# Mutating a nanobody against a DUF6673 protein

The target is a DUF6673 domain-containing protein from Eubacteriales, possibly just one domain of it.

Target sequence: MSMLKICGQELELDLFDADTMEIYEKSLNKVVERSKESAKHTELSNAEGIRETCGIMKDFFDEVFGDGTAEKLFKGKNNLAICMDAFGIVSSEAGKMKGQVNAITNKYNLNRAQRRQEGKKNKHGKNGAVVTPTGNASGRDNS

Starting nanobody, numbered sequentially along the chain: QVQLQESGGGLVQPGGSLRLSCAASGTDSFAFFMGWYRQAPGKERELVASIFIDGSTDYAESVEGRFTISRDNVKNTLYLQMNSLKPEDTAMYYCRDIFLQSWGQGTQVTVSS

Here is the predicted structure of the unmutated complex.
Amino acid sequence: MSMLKICGQELELDLFDADTMEIYEKSLNKVVERSKESAKHTELSNAEGIRETCGIMKDFFDEVFGDGTAEKLFKGKNNLAICMDAFGIVSSEAGKMKGQVNAITNKYNLNRAQRRQEGKKNKHGKNGAVVTPTGNASGRDNS
Amino acid sequence: QVQLQESGGGLVQPGGSLRLSCAASGTDSFAFFMGWYRQAPGKERELVASIFIDGSTDYAESVEGRFTISRDNVKNTLYLQMNSLKPEDTAMYYCRDIFLQSWGQGTQVTVSS
Repeated sequence: MSMLKICGQELELDLFDADTMEIYEKSLNKVVERSKESAKHTELSNAEGIRETCGIMKDFFDEVFGDGTAEKLFKGKNNLAICMDAFGIVSSEAGKMKGQVNAITNKYNLNRAQRRQEGKKNKHGKNGAVVTPTGNASGRDNS
Repeated sequence: QVQLQESGGGLVQPGGSLRLSCAASGTDSFAFFMGWYRQAPGKERELVASIFIDGSTDYAESVEGRFTISRDNVKNTLYLQMNSLKPEDTAMYYCRDIFLQSWGQGTQVTVSS
């Protein structure tokens, strides 16, 4: 759980909350997909390109932090440096929180693995459905 | 003020390989979204490959499986490994910081039979 200071505003980001994490992941995927489409636009003027990129960032902030957030942060302006800096702050902090989420998940997976080791001596599962120490109950990149 | 400098182009035979580099300067941080583009004579500039800061990549269908985009955040450098080159890959190749709308000056790749 983090309070972010961006453009004189305080924004709460809690990626330990499943609903918040889901919104964040969906919104980040939209940034990626819109950016891929934006990347195909090779003929835009610099001003048009700036508006396009800032629009992607503004929508991200409104989706993750609530309607009206981009207006509070950016005051209706399409300033590339400000928008990119704001996105960078969120991305950096989200990366740290995802690391913390993974650490918690790994702690629980280790405890589950220890309990499974003890249980295996008493019950051999033909469903090595435990089939994967990499079971999907594990953290993101371990499945 | 980001400046991009490509290098690594040249003349190769079909089936050969080249590795392009794009050095970024004028900023302390690496760009969030980078791409390689190419423009063959008489054609429009096209996106070849892109890489987002989270490491996700995208490729034009014509180069998928043959080209690999990568980045080195320590050196602030973008790479394009080009394998199994074909005459159709002959073009001027450009590095772009997509969000900043910054382009390099290009490096020529020529694949001649």

All structures and binding changes here are computed predictions, not experimental observations.

## Mutant 1

With F to N at position 33, S to L at position 56 and Q to T at position 101, the modelled interface deteriorates sharply. In the starting design, the first incumbent, CDR1 residue F33 rests against target S35, K36 and A39. S56 in CDR2 grazes target V32, and Q101 in CDR3 meets target G49. The mutant cannot be placed reliably, so the cause remains unclear.

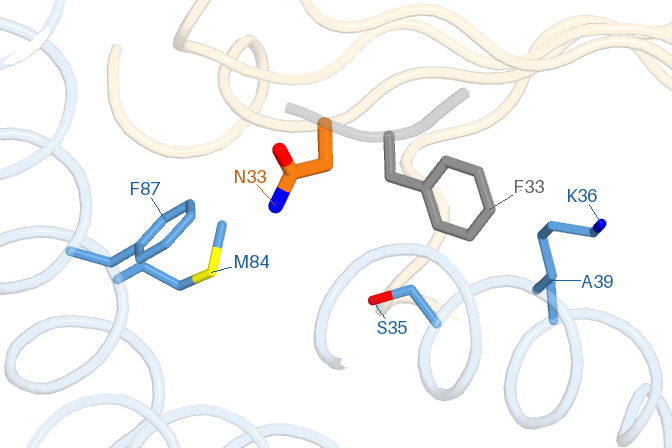
F to N at position 33 near target S35, K36 and A39, with the old side chain gray, the new one orange and target residues blue. Throughout, dashed lines are the polar contacts of just the one model drawn; the text counts only contacts that most of the models share.

## Mutant 2

Changing F to L at position 32 and F to Y at position 99 leaves the modelled interface about level, and the incumbent stays. In CDR1, the smaller L32 keeps target M84 but loses F87 and G88. In CDR3, Y99 retains the old ring's contacts with target S35, T53, M57 and M84 and adds a hydrogen bond to S35. Gains and losses may cancel.

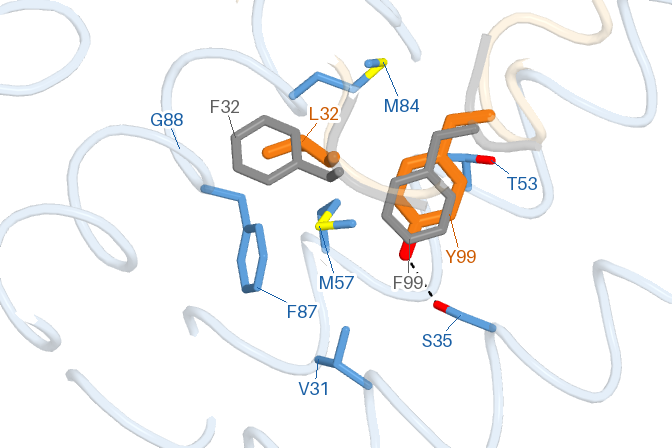
F to Y at position 99 and F to L at position 32, with target S35, M57, M84 and F87.

## Mutant 3

The modelled interface deteriorates with T to D at position 57 and D to E at position 58, both in CDR2. D57 gives up a faint contact with target K36, while the longer E58 stays against that lysine and forms a salt bridge. The contacts do not explain the decline, and neither mutation is kept.

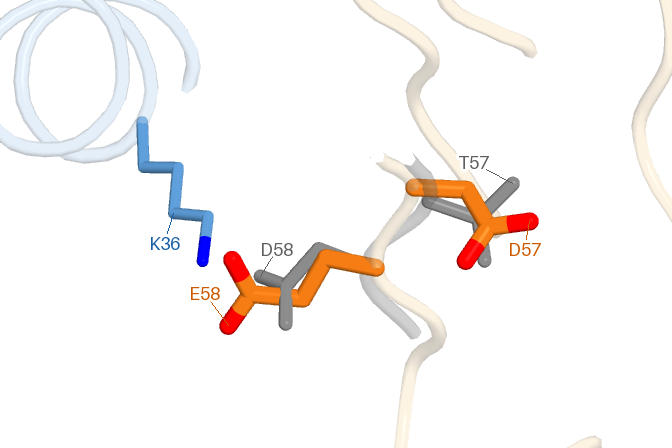
D to E at position 58 and T to D at position 57, beside target K36.

## Mutant 4

Together, I to F at position 53, F to W at position 99 and L to R at position 100 improve the modelled interface. In CDR2, F53 reaches target L28 and F87, where isoleucine had no lasting contact. W99 keeps the old contacts, extends to target V31 and F87, and hydrogen-bonds to S35. Its neighbor R100 lies against target M84, whereas leucine met L80.

The larger rings plausibly cover more of the hydrophobic helical surface, though no mutation can be credited alone. Binder R96 loses its hydrogen bond to the backbone of target H41. This mutant becomes the incumbent.

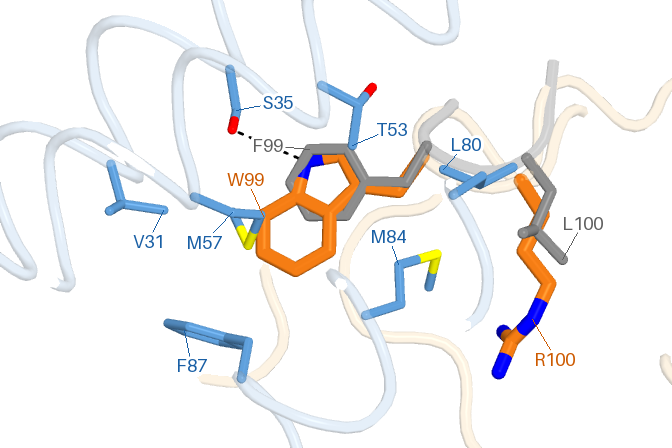
F to W at position 99 and L to R at position 100, with target V31, S35, L80, M84 and F87.

## Mutant 5

D to N at position 54 and I to V at position 98 improve the modelled interface again, and both carry forward. Locally, little changes: CDR2 residue 54, now uncharged, still skims target V32, and CDR3 residue 98 still contacts target A39. The benefit may be indirect. Binder S56 and the T57 backbone gain hydrogen bonds to target K36, and R96 recovers its bond to target H41.

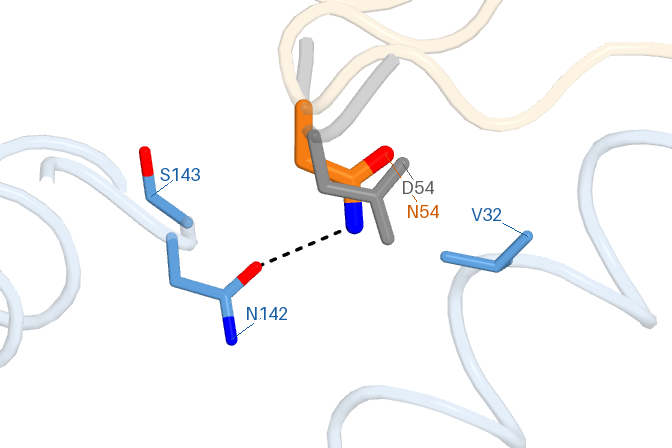
D to N at position 54, with target V32, N142 and S143.

## Mutant 6

After F to L at position 52 and R to G at position 96, the modelled interface deteriorates severely. CDR2 residue F52 covers target V31 and V32, whereas leucine meets V32 and K36. In CDR3, glycine cannot replace the arginine's hydrogen bonds to the backbone of target A39 and H41. The nanobody settles differently, and its W99 loses the bond to target S35. The incumbent stands.

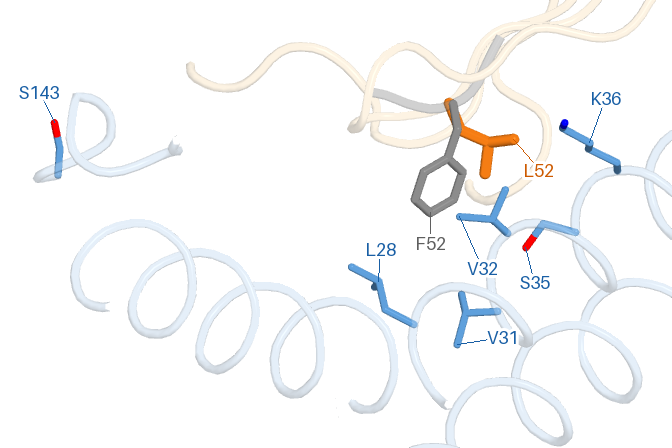
F to L at position 52, with target V31, V32 and K36.

## Mutant 7

F to L at position 52, N to K at position 54 and T to G at position 57 make the modelled interface deteriorate greatly. L52 keeps target V32 but not V31, and K54 and G57 fall out of contact. As the binder moves, the hydrogen bonds from its positions 56 and 57 to target K36 vanish. A new salt bridge from binder D58 to that lysine apparently cannot compensate, so the incumbent remains.

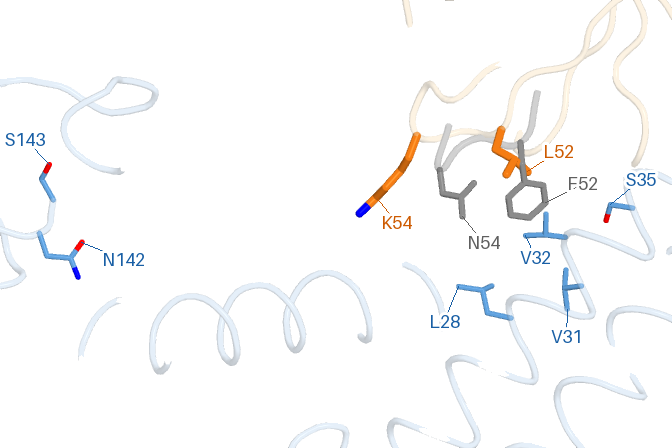
N to K at position 54 and F to L at position 52, with target V31 and V32.

## Mutant 8

The modelled interface deteriorates drastically under S to R at position 50, F to L at position 53 and N to G at position 54. In the incumbent, which is retained, these CDR2 residues respectively brush target K36, lie against F87 and S91, and graze V32. An arginine near the lysine could cause crowding or repulsion, but without a dependable structure for the mutant this is conjecture.

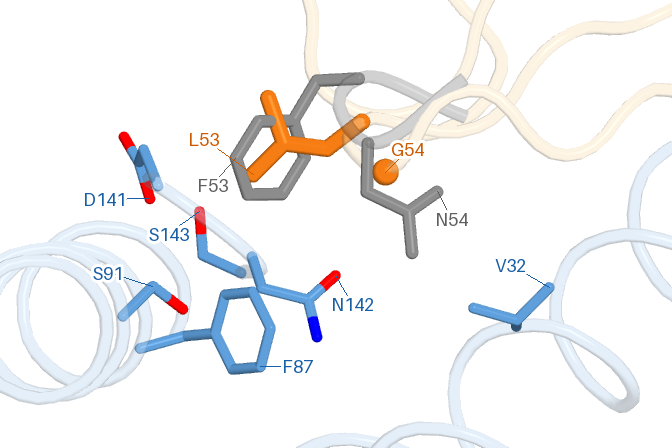
F to L at position 53 and N to G at position 54, overlaid on the incumbent's pose, with target V32, F87 and S91.

## Mutant 9

Combining F to L at position 53, T to N at position 57 and R to Y at position 100, the modelled interface deteriorates. N57 preserves the backbone hydrogen bond to target K36, although binder S56 loses its own. Y100 adds target L80 to M84. L53, however, leaves target F87 and S91 and only brushes P133, so lost aromatic contact may contribute. The incumbent is unchanged.

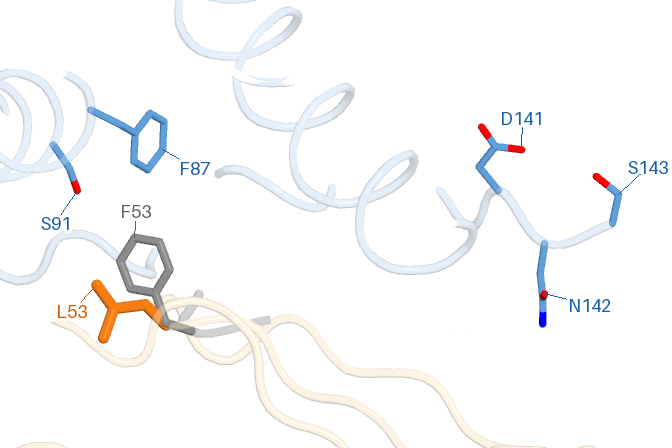
F to L at position 53, with target F87 and S91.

## Mutant 10

F to V at position 32, R to Y at position 96 and R to Y at position 100 bring a steep deterioration of the modelled interface. The mutations replace a ring against target M84, F87 and G88, the arginine bonded to target A39 and H41, and the arginine beside M84. No trustworthy placement emerges to show which matters most, and all are discarded.

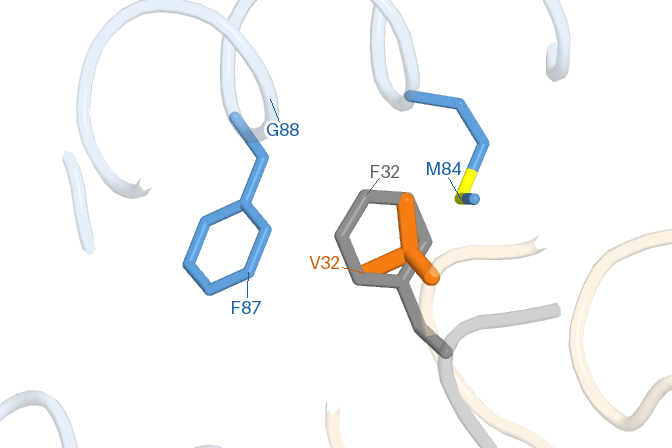
F to V at position 32, with target M84, F87 and G88.

## Mutant 11

With F to N at position 32 and F to V at position 33, the modelled interface holds roughly steady. N32 detaches from the target, and V33 keeps target S35 but loses K36 and A39. The nanobody repositions, bringing its F52 against target S35 and K36 and its F53 against L28. This may offset the losses, suggesting that the CDR1 rings are replaceable. The incumbent stays.

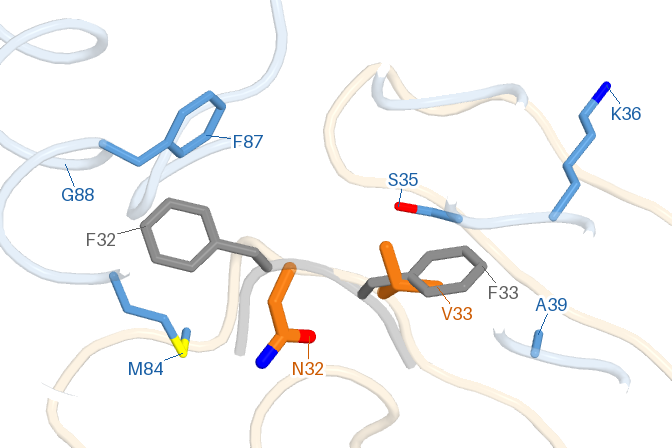
F to V at position 33 and F to N at position 32, with target S35, K36, A39, M84 and F87.

## Mutant 12

The modelled interface deteriorates heavily with F to W at position 52 and R to D at position 100. The bulkier W52 trades target V31 for S35, and the short, acidic D100 hardly reaches hydrophobic target L80 and M84. Binder S56 and T57 also lose their bonds to target K36. New hydrogen bonds from binder Q101 to target G49 and T53 seem insufficient, and the incumbent is kept.

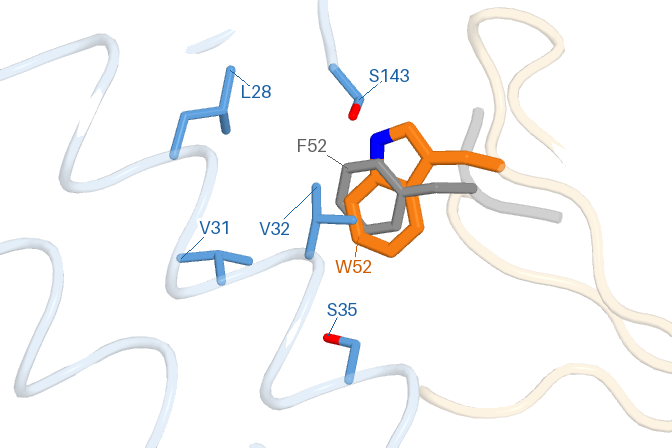
F to W at position 52, with target V31, V32 and S35.

## Mutant 13

F to Y at position 32 and Q to N at position 101 improve the modelled interface, giving a new incumbent. Y32 stays against target M84 and F87 but releases G88. The shorter N101 exchanges contact with target G49 for a hydrogen bond to the backbone of L44, in a target loop.

Elsewhere, the binder's W99 backbone bonds to target T53 and framework Y37 rests against target A39, while T57 loses its bond to target K36. The new polar contacts may explain the gain, but the mutations' shares cannot be separated.

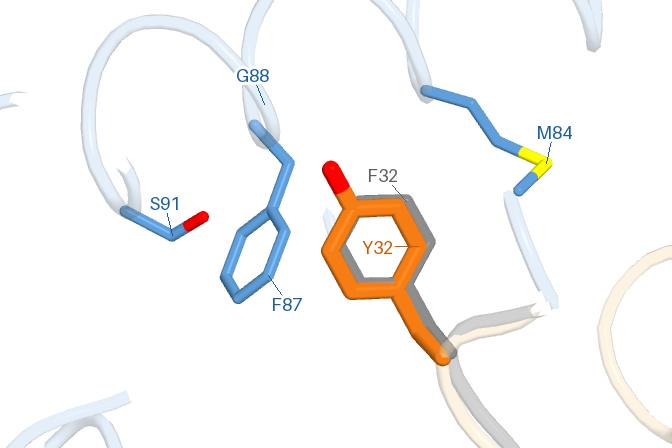
F to Y at position 32, with target M84, F87 and G88.

## Mutant 14

With F to S at position 52 and W to G at position 99, the modelled interface deteriorates. S52 keeps target V32 but abandons L28 and V31. G99 retains only the backbone bond to target T53, losing the tryptophan's broad hydrophobic contact and its bond to S35. Binder Y32 now reaches target S35 and M57, perhaps softening the loss. The incumbent holds.

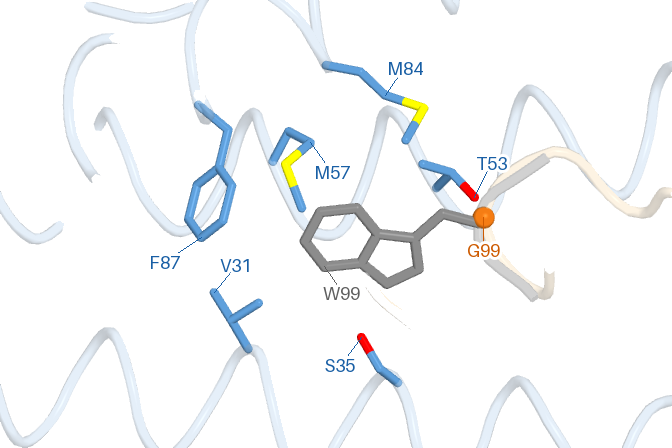
W to G at position 99, with target V31, S35, T53, M57, M84 and F87.

## Mutant 15

A large deterioration of the modelled interface follows F to L at position 52 and R to Q at position 96. L52 loses target L28 and V31, touching V32 and K36. Glutamine can donate hydrogen bonds, but it is shorter than arginine and does not hold the backbone of target A39 or H41. Neither mutation is adopted.

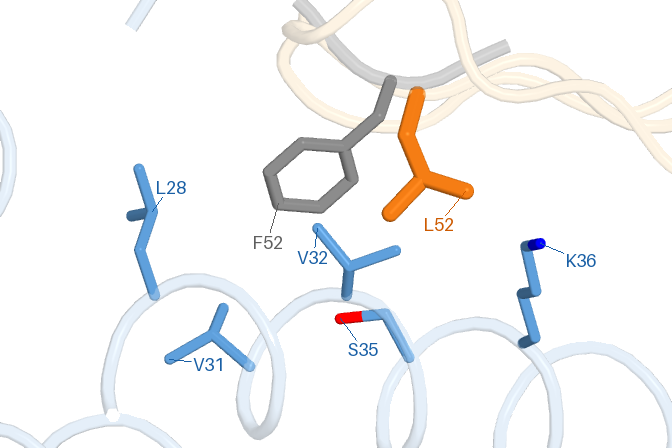
F to L at position 52, with target L28, V31, V32 and K36.

## Mutant 16

F to L at position 53, S to G at position 56 and R to K at position 96 cause the modelled interface to deteriorate. L53 loses target F87, and G56 drops faint contacts with target V32 and K36. K96 keeps the positive charge yet only grazes target H41, suggesting that the backbone bonds need arginine's guanidinium group. The incumbent remains.

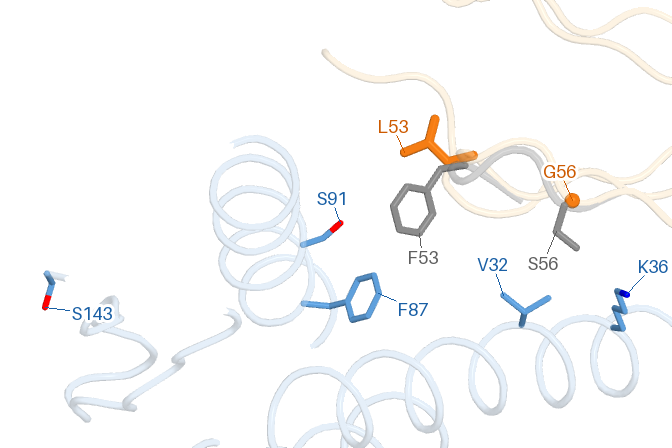
F to L at position 53 and S to G at position 56, with target V32, K36 and F87.

## What this target wants

The best design is mutant 13, which also carries the mutations of mutants 4 and 5. Its interface is confidently modelled and predicted to be far better than the starting one.

Final sequence: QVQLQESGGGLVQPGGSLRLSCAASGTDSFAYFMGWYRQAPGKERELVASIFFNGSTDYAESVEGRFTISRDNVKNTLYLQMNSLKPEDTAMYYCRDVWRNSWGQGTQVTVSS

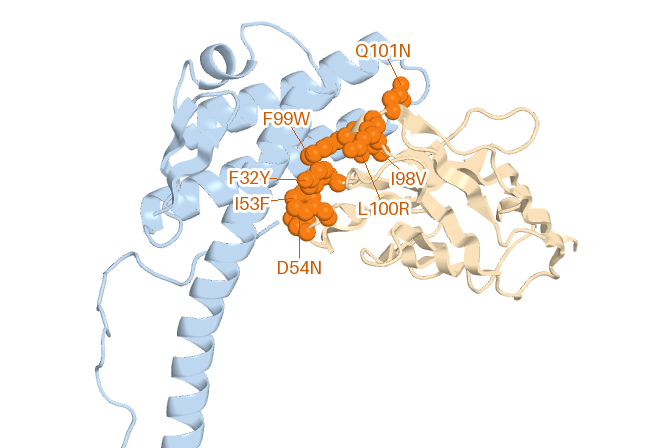
The final complex, with the target pale blue, the nanobody pale orange and side chains that differ from the start as orange spheres.

Every mutant changes several positions, so preferences for single residues are inferences.

On the target's hydrophobic helical surface, the predictions favor aromatic side chains. Binder W99 spans target V31, T53, M57, M84 and F87 while hydrogen-bonding to S35. Binder F52 covers target L28, V31 and V32, and F53 meets target F87. Binder Y32 and F33 add contact but appear more negotiable.

Toward the adjoining target loop, the predictions favor hydrogen bonds to backbone: binder R96 to target A39 and H41, Y37 to A39, and N101 to L44. Framework Y37 and W103 also lie against target T42. The favored combination further includes neutral N54, compact V98 against target A39, and long R100 against target M84.

The predictions argue against replacing binder F52, whether with a smaller or a larger residue, against leucine at position 53, and against giving up R96, even for lysine. Nor is a salt bridge to target K36 enough by itself: both mutants that gain one are predicted to fare worse.